Designing a nanobody against DarP

The target is the dual-action ribosomal maturation protein DarP, from unclassified Gammaproteobacteria.

Target sequence: MLDPVNEQPEKPSKTRRKKDMIALQKLGETLVNLPKSQLAKIPVPDELLEAVTVARSLKDHEAKRRQFQYIGKIMREIDPEPIKAALRKIESNSEANTVQFHQAEQWREKLIANGDDALQELLGIYPQLDRQSMRQLIRKAQYDRAHTKNSGAATMLFRCVRELLDN

Starting nanobody, numbered sequentially: QVQLVESGGGLVQAGGSLRLSCVVSGSIGLFYPIGWYRQAPGKQRELVAAINSFGNTEYVDSVKGRFTISKDNAKKTVYLQMNSLKPEDTADYFCNLENILNPGDEVWGQGTQVTVSS

Backbone model:
Amino acid sequence: MLDPVNEQPEKPSKTRRKKDMIALQKLGETLVNLPKSQLAKIPVPDELLEAVTVARSLKDHEAKRRQFQYIGKIMREIDPEPIKAALRKIESNSEANTVQFHQAEQWREKLIANGDDALQELLGIYPQLDRQSMRQLIRKAQYDRAHTKNSGAATMLFRCVRELLDN
Amino acid sequence: QVQLVESGGGLVQAGGSLRLSCVVSGSIGLFYPIGWYRQAPGKQRELVAAINSFGNTEYVDSVKGRFTISKDNAKKTVYLQMNSLKPEDTADYFCNLENILNPGDEVWGQGTQVTVSS
């Protein structure tokens, strides 16, 4: 029996309010687990940032658990929407990177399968690419595949295409 | 559009083991903890175990030491290994994907029945 979706007006039930409070604590814990470069992009109020920084330095399991509870208390006293908005932006950028990853995979396979024809097509899109270097990588990747070898050529081909897509 | 499909339930004798699987289909974000809940007849649904995107786990006290939640990101599958099963573990088990950015947007599977006989 499913009971998680509340279609009623915005006055949440007792169960829903408990879930909202748990979600706020987990939101605070997410800040502790983010890479530093991502955390730097989030507008974290000073009190919360100090608490998060302490939590990131703690190695004792019980001390870290108590610090997470304290972070949860702070999270209930602030407006979480700027933090949520920044996290949504980080998530959206990750999705864009996923699309580019798949596009680079598709180009790599097309280049290995079709050789010069695919390279000519790619050149039509990115005239600035290094034709000679790319052709050498394609030939080496084709050789590796035909002989069940791994020289790293397919990986380098992927990275070259990924760089073009980032441009 | 995310869907959760549970499997692995069944009938088992007390002291036995089962492994539940929750396969996640569709696109999920970075901030979506996944949990197992259970509901016995006439009881409220309760959390059993949860795992977040960073691998952190939590368990209800009654299953600590007996149940283990784990995650295979490549297969988009969350497992609940249930050892030393007791008759009081008999319940419908549900996989839940929580959205901590929008708490009302959680997703539930249809459930899988676990029956532990004495």
């Amino acid at each position: 029996m499913l009971d998680p979706v509340n279609e009623q007006p915005e006055k949440p039930s007792k169960t829903r309010r408990k879930k909202d409070m748990i979600a706020l604590q987990k939101l605070g814990e997410t800040l502790v687990n983010l890479p530093k470069s991502q955390l730097a992009k989030i507008p974290v109020p000073d009190e919360l940032l100090e608490a998060v920084t302490v939590a990131r330095s703690l190695k004792d399991h019980e001390a870290k658990r108590r610090q997470f509870q304290y972070i949860g208390k702070i999270m209930r006293e602030i407006d979480p929407e700027p933090i949520k908005a920044a996290l949504r932006k980080i998530e959206s950028n990750s999705e864009a990177n996923t699309v580019q990853f798949h596009q680079a995979e598709q180009w790599r396979e097309k280049l290995i399968a079709n050789g010069d024809d695919a390279l000519q097509e790619l050149l039509g899109i990115y005239p600035q690419l290094d034709r000679q270097s790319m052709r050498q990588l394609i030939r080496k990747a084709q050789y590796d595949r035909a002989h069940t070898k791994n020289s790293g050529a397919a990986t380098m081909l992927f990275r070259c295409v990924r760089e073009l897509l980032d441009n | 559009q995310v869907q959760l499909v549970e499997s692995g339930g069944g009938l088992v004798q007390a002291g036995g083991s089962l492994r539940l699987s929750c396969v996640v289909s569709g696109s999920i974000g970075l901030f979506y903890p996944i949990g197992w809940y259970r509901q016995a007849p006439g009881k409220q649904r309760e959390l059993v175990a949860a795992i977040n995107s960073f691998g952190n786990t939590e368990y209800v006290d009654s299953v600590k030491g007996r149940f283990t939640i784990s995650k295979d990101n490549a297969k988009k599958t969350v497992y609940l290994q249930m050892n030393s099963l007791k008759p009081e573990d008999t319940a419908d088990y549900f996989c839940n994907l929580e959205n901590i950015l929008n708490p009302g947007d959680e997703v539930w599977g249809q459930g899988t029945q676990v029956t532990v006989s004495s």

All structures and binding outcomes here are computed predictions, not experimental measurements.

Problem: Is the F31W+I100V+E106L variant a stronger binder than the starting design?

Solution: No, it is predicted to be weaker. The changes enlarge an aromatic ring in CDR1, and shorten one side chain and remove a charge in CDR3. Neither design has a reliable modelled position on the target, so contacts cannot explain the loss. The starting design remains the template, the best design so far, on which each trial builds.

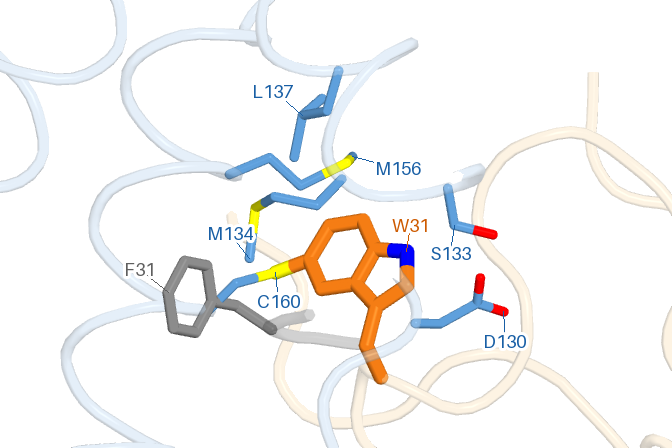
F31W near target Met134, Leu137 and Met156, with the old binder laid onto the new pose, the old side chain gray, the new one orange and target residues blue. Dashes in these pictures mark polar contacts in a single prediction; the text goes by what most predictions agree on, which may be fewer bonds.

Problem: Evaluate the effect of G29N+F54T+E106S on affinity for the target.

Solution: Predicted affinity decreases. Each of the three CDRs receives a small polar residue, but the binder still finds no convincing placement, leaving the cause unclear. The template is unchanged.

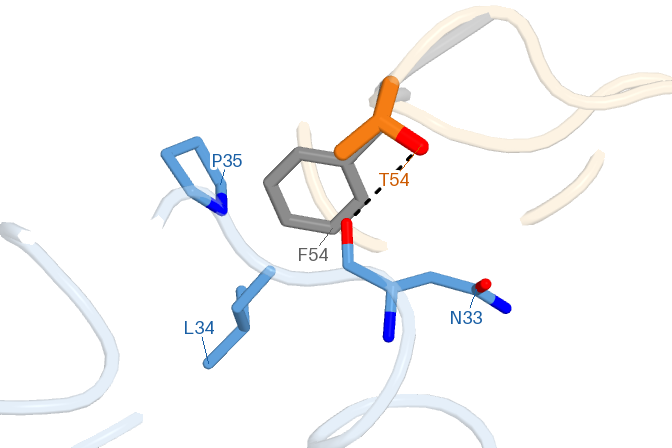
F54T with target Asn33, Leu34 and Pro35, the old binder overlaid on the new pose.

Problem: Evaluate E98F+G104E: better binder, worse binder, or equivalent?

Solution: A far better binder, by prediction, and now with a defined pose. In CDR3, Phe98 lies against target Lys19, Ile22, Ala23 and Lys26, while Glu104 forms a salt bridge with target Arg16. Lysine has a long hydrocarbon stem, so this charged helix can plausibly offer a ring a nonpolar seat. The trial does not separate the two contributions, and both changes enter the template.

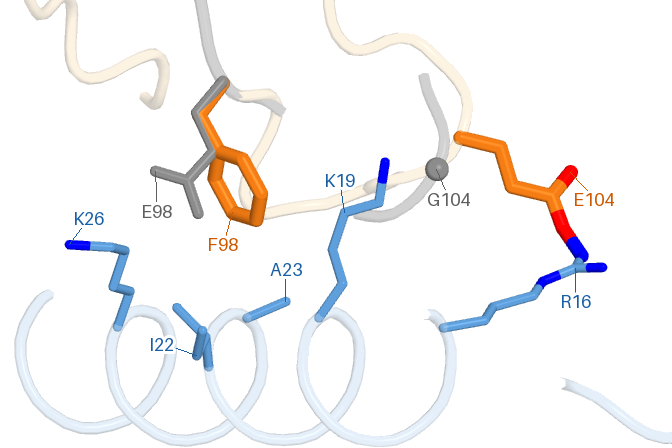
E98F and G104E with target Arg16, Lys19, Ile22, Ala23 and Lys26, the old binder overlaid on the new pose.

Problem: In which direction does Y59L+P103M push binding?

Solution: Sharply downward in the model. In CDR2, Tyr59 rests on target Thr148, whereas Leu59 makes no lasting contact. In CDR3, Met103 keeps proline's contacts with target Lys19 and Ala23 and adds Asp20. Binder Ile100 gains target Thr30, but Phe98 loses Lys19. Removing proline may loosen the loop, though the lost tyrosine could also matter. Neither change is kept.

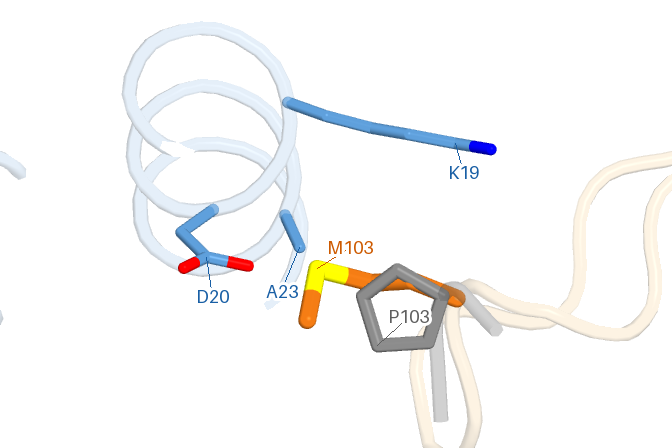
P103M with target Lys19, Asp20 and Ala23.

Problem: Imagine a binder that differs from the template only by F98Y+I100F. How would its affinity compare?

Solution: Its expected affinity is lower. Tyr98 hydrogen-bonds to the backbone of target Lys19 but gives up phenylalanine's packing against four residues. Phe100 extends isoleucine's contacts with target Lys26 and Leu27 to Ala23 and Thr30, while binder Pro103 comes away from Lys19 and Ala23. One hydrogen bond and a wider patch apparently do not repay these losses. The template stands.

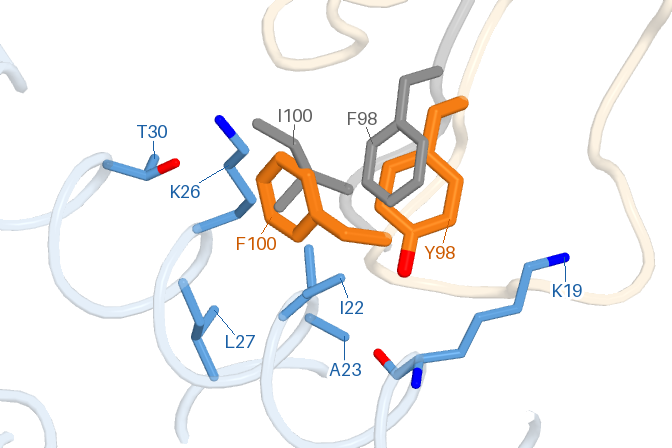
F98Y and I100F with target Lys19, Ile22, Ala23, Lys26, Leu27 and Thr30.

Problem: Is the L30W+F54K variant a stronger binder?

Solution: No, it is modelled as much weaker, and the pose shifts. In CDR1, Leu30 touches target Glu91 and Phe101 and makes a backbone hydrogen bond to Glu91; Trp30 sits against Leu34 and Gln38 instead. In CDR2, Phe54 contacts target Asn33, Leu34, Phe101 and Phe158, with a backbone hydrogen bond to Arg108, but Lys54 retains only Asn33. A charge probably suits these mostly nonpolar neighbours poorly, and tryptophan may be too bulky. Both are discarded.

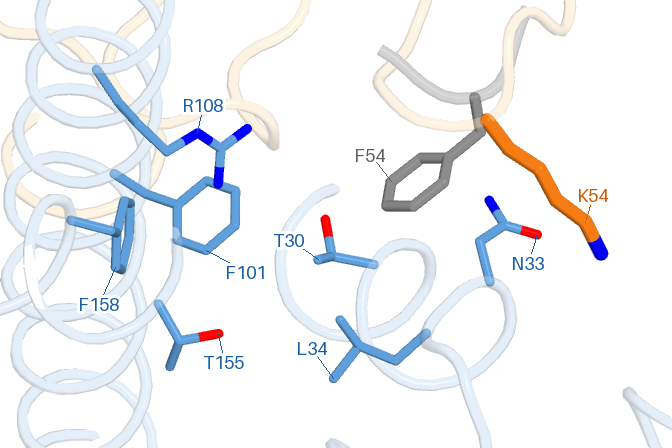
F54K with target Asn33, Leu34, Phe101, Arg108 and Phe158.

Problem: Evaluate the effect of G55S+F98Y on affinity.

Solution: Computed affinity falls. Gly55 in CDR2 only grazes target Arg108 and Ala154, and Ser55 holds no steady contact. The binder moves, and Tyr98 keeps target Ile22 and Ala23 but neither lysine. Tyrosine has now packed less extensively than phenylalanine twice, suggesting that its hydroxyl is awkward here, although it is never tested alone. The template stays.

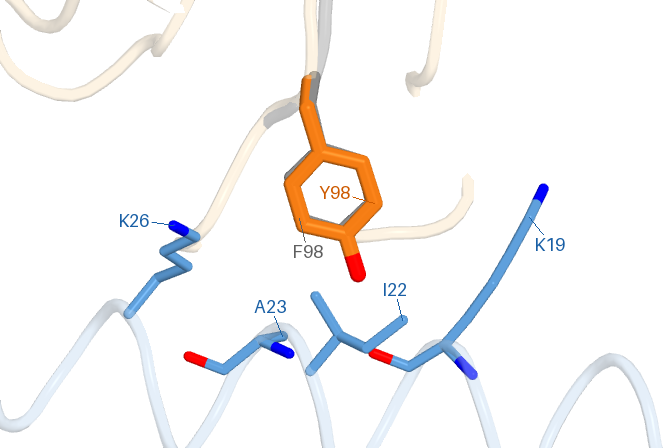
F98Y with target Lys19, Ile22, Ala23 and Lys26.

Problem: Evaluate G29L+L30I: better binder, worse binder, or equivalent?

Solution: Roughly equivalent in the prediction. Leu29 leans on target Glu91, which glycine only brushed, while Ile30 loses leucine's contacts. In the shifted pose, binder Ser27 hydrogen-bonds to Glu91 and the backbone of Gln1 to target Glu95, but Phe31 leaves target Thr30, Leu87 and Glu91. Gains and losses seem to cancel, and the template is retained.

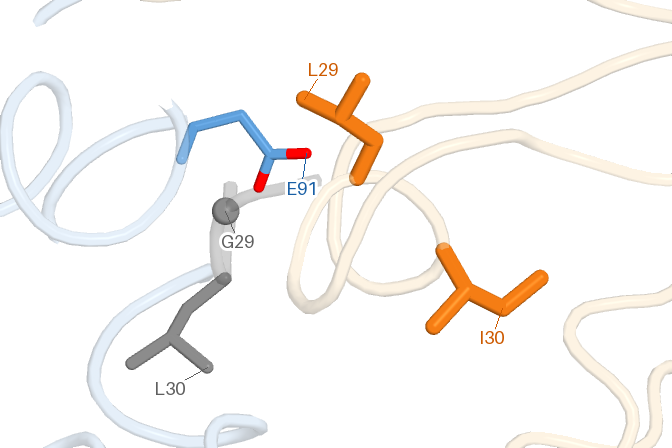
G29L and L30I with target Glu91, the old binder overlaid on the new pose.

Problem: In which direction does Y59D+I100L push binding?

Solution: Downward, according to the model. Asp59 loses tyrosine's contact with target Thr148. Leu100 keeps target Lys26 but not Leu27, and binder Phe98 slips off Lys26. Leucine is as nonpolar as isoleucine but branches farther from the backbone, so shape may matter here. Neither change carries forward.

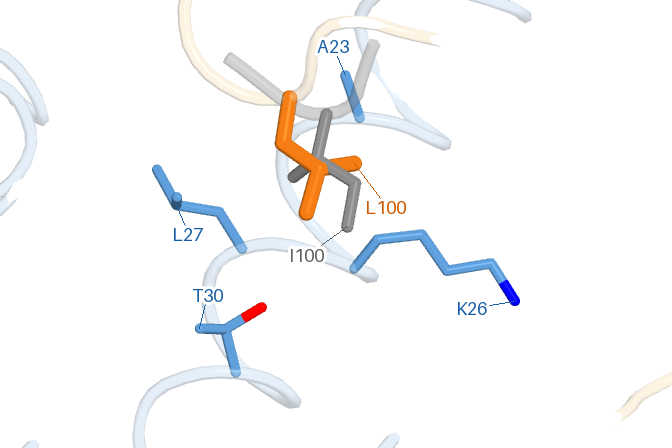
I100L with target Ala23, Lys26, Leu27 and Thr30.

Problem: Imagine the template altered only by F54Y+I100W+E104R. How would its affinity compare?

Solution: Predicted affinity is far lower, and no dependable pose remains. Two packing residues grow larger, and the glutamate paired with target Arg16 becomes positive. Crowding and charge repulsion are plausible causes, but without a pose they cannot be told apart. The template is unaltered.

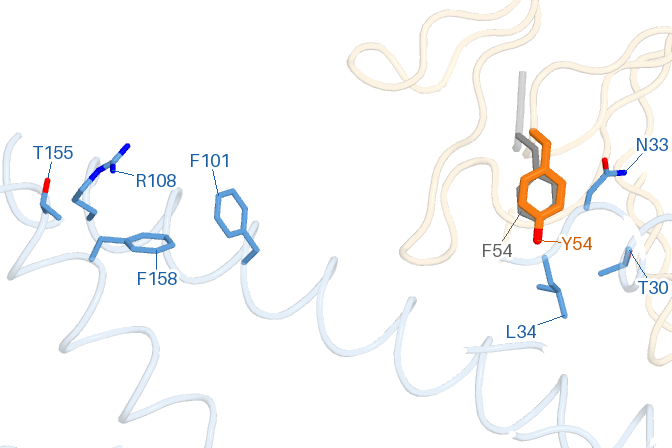
F54Y with target Asn33, Leu34, Phe101, Arg108 and Phe158.

Problem: Is the L30I+P33Q variant a stronger binder?

Solution: Yes, it is predicted to be much stronger. In CDR1, Pro33 scarcely reaches target Lys26, whereas Gln33 lies against it and forms a hydrogen bond, a natural role for an amide beside a lysine. Ile30 keeps both interactions with target Glu91 but loses target Phe101. In CDR3, the backbone of binder Leu101 gains a hydrogen bond to target Lys84, and Asn102 gains one to Arg88. Since L30I earlier appeared in a neutral pair, Gln33 is the likelier contributor, though this is not isolated. Both changes join the template.

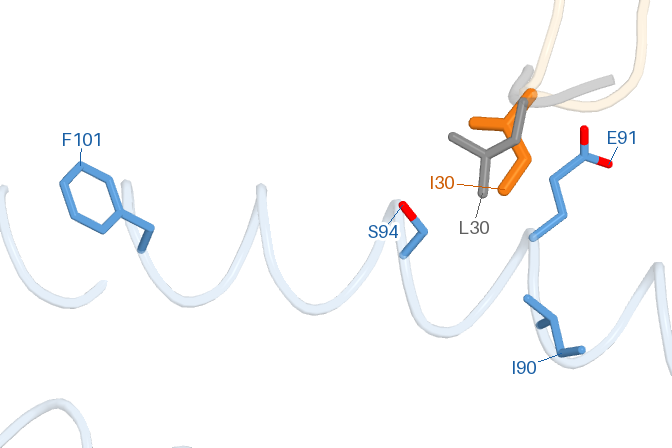
L30I with target Ile90, Glu91, Ser94 and Phe101.

Problem: Evaluate the effect of F98L+I100E on affinity.

Solution: Modelled affinity decreases. Leu98 touches only target Ala23, one of phenylalanine's four partners. Glu100 stays against target Lys26 and hydrogen-bonds to Thr30, but leaves Leu27. Binder Glu58 gains a salt bridge to Lys26, while Gln33 loses its bond there and Phe54 loses target Leu34. The new polar contacts appear not to replace the lost packing, so the template stays.

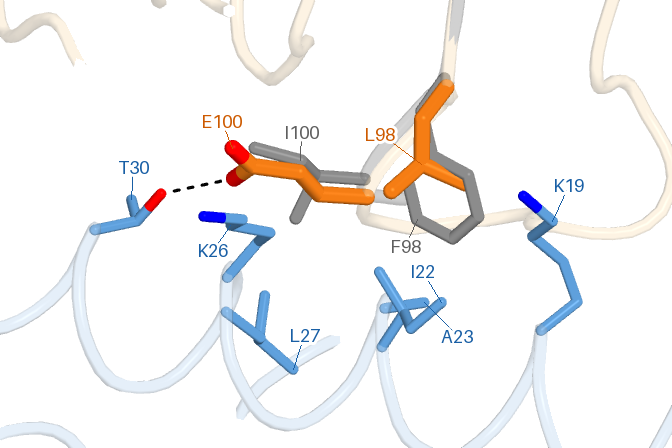
F98L and I100E with target Lys19, Ile22, Ala23, Lys26, Leu27 and Thr30, the old binder overlaid on the new pose.

Problem: Evaluate I100L+P103Y: better binder, worse binder, or equivalent?

Solution: A much worse binder in the calculation. Leu100 again misses target Leu27. Tyr103 keeps proline's partners and adds packing and a hydrogen bond with target Asp20, and binder Glu58 pairs with Lys26. However, Phe98 loses target Ile22, and the hydrogen bonds to target Lys84 and Arg88 vanish. As with methionine, replacing proline may disturb the rest of CDR3. Both changes are dropped.

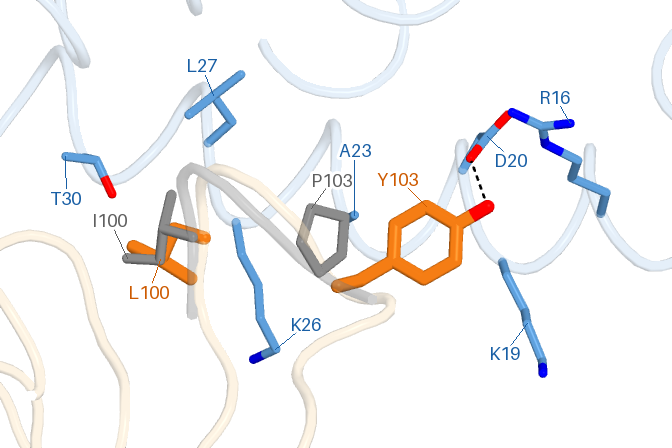
I100L and P103Y with target Lys19, Asp20, Ala23, Lys26 and Leu27, the old binder overlaid on the new pose.

Problem: In which direction does N56S+F98R push binding?

Solution: Steeply downward, as predicted by the model. In CDR2, the shorter Ser56 cannot keep asparagine's hydrogen bond to target Asn33. Arg98 finds no stable contact, perhaps repelled by target Lys19 and Lys26. The pose shifts and some contacts form elsewhere, but binder Gln33 loses its bond to Lys26 and Leu101 leaves target Lys84. The template holds.

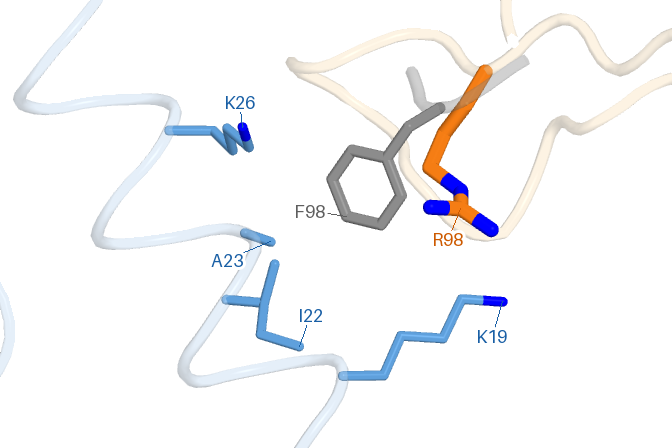
F98R with target Lys19, Ile22, Ala23 and Lys26.

Problem: Imagine a version differing from the template only by S27R+I30L+I100F. How would its affinity compare?

Solution: Its predicted affinity is higher. In CDR1, Ser27 has no regular partner, whereas the long, positive Arg27 forms a salt bridge with target Glu95. The restored Leu30 keeps target Glu91 and adds Ile90. Phe100 covers target Lys26 and Leu27, as isoleucine does. As the pose shifts, binder Glu58 pairs with Lys26 and Leu101 reaches Leu27, though Phe98 loses Lys26 and the backbone bond to target Lys84 breaks. The Arg27 salt bridge is a plausible contributor, but no change is tested alone. All three are kept.

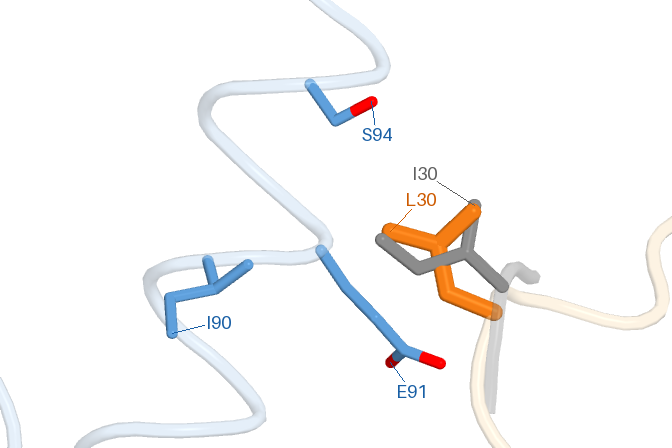
I30L with target Ile90, Glu91 and Ser94.

This is the best design overall, with a confidently modelled interface and far better predicted binding than the start. Its net changes are S27R+P33Q+E98F+I100F+G104E.

Final sequence: QVQLVESGGGLVQAGGSLRLSCVVSGRIGLFYQIGWYRQAPGKQRELVAAINSFGNTEYVDSVKGRFTISKDNAKKTVYLQMNSLKPEDTADYFCNLFNFLNPEDEVWGQGTQVTVSS

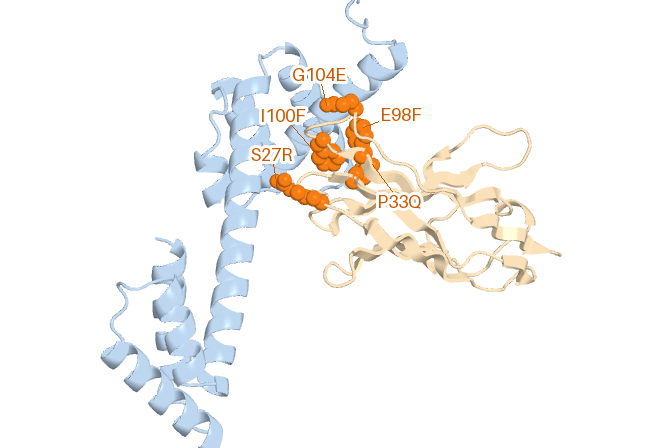
The final complex, with the target pale blue, the binder pale orange and side chains that differ from the start as orange spheres.

The predictions favor nonpolar packing across two helical stretches of DarP, roughly Lys19 to Asn33 and Lys84 to Glu95. In CDR3, they favor Phe98 over target Lys19, Ile22 and Ala23, with Pro103 alongside, isoleucine or phenylalanine at position 100 reaching Leu27, and Leu101 spanning both helices. Binder Phe31 and Phe54 cover target Thr30 and Leu34, while leucine or isoleucine at position 30 meets Glu91.

Around this core, the predictions favor matched polar partners: binder Arg27 for target Glu95, Gln33 and Glu58 for Lys26, Asn56 for Asn33, Asn102 for Arg88, and Glu106 for Lys19. Glu104 bridges to target Arg16 when introduced, but is not among the final contacts.

The predictions disfavor variants that replace binder Phe54, Tyr59, Phe98 or Pro103, put leucine or glutamate at position 100, or place positive charge opposite the target's Arg16, Lys19 and Lys26. Because changes always come in groups, each preference is an inference.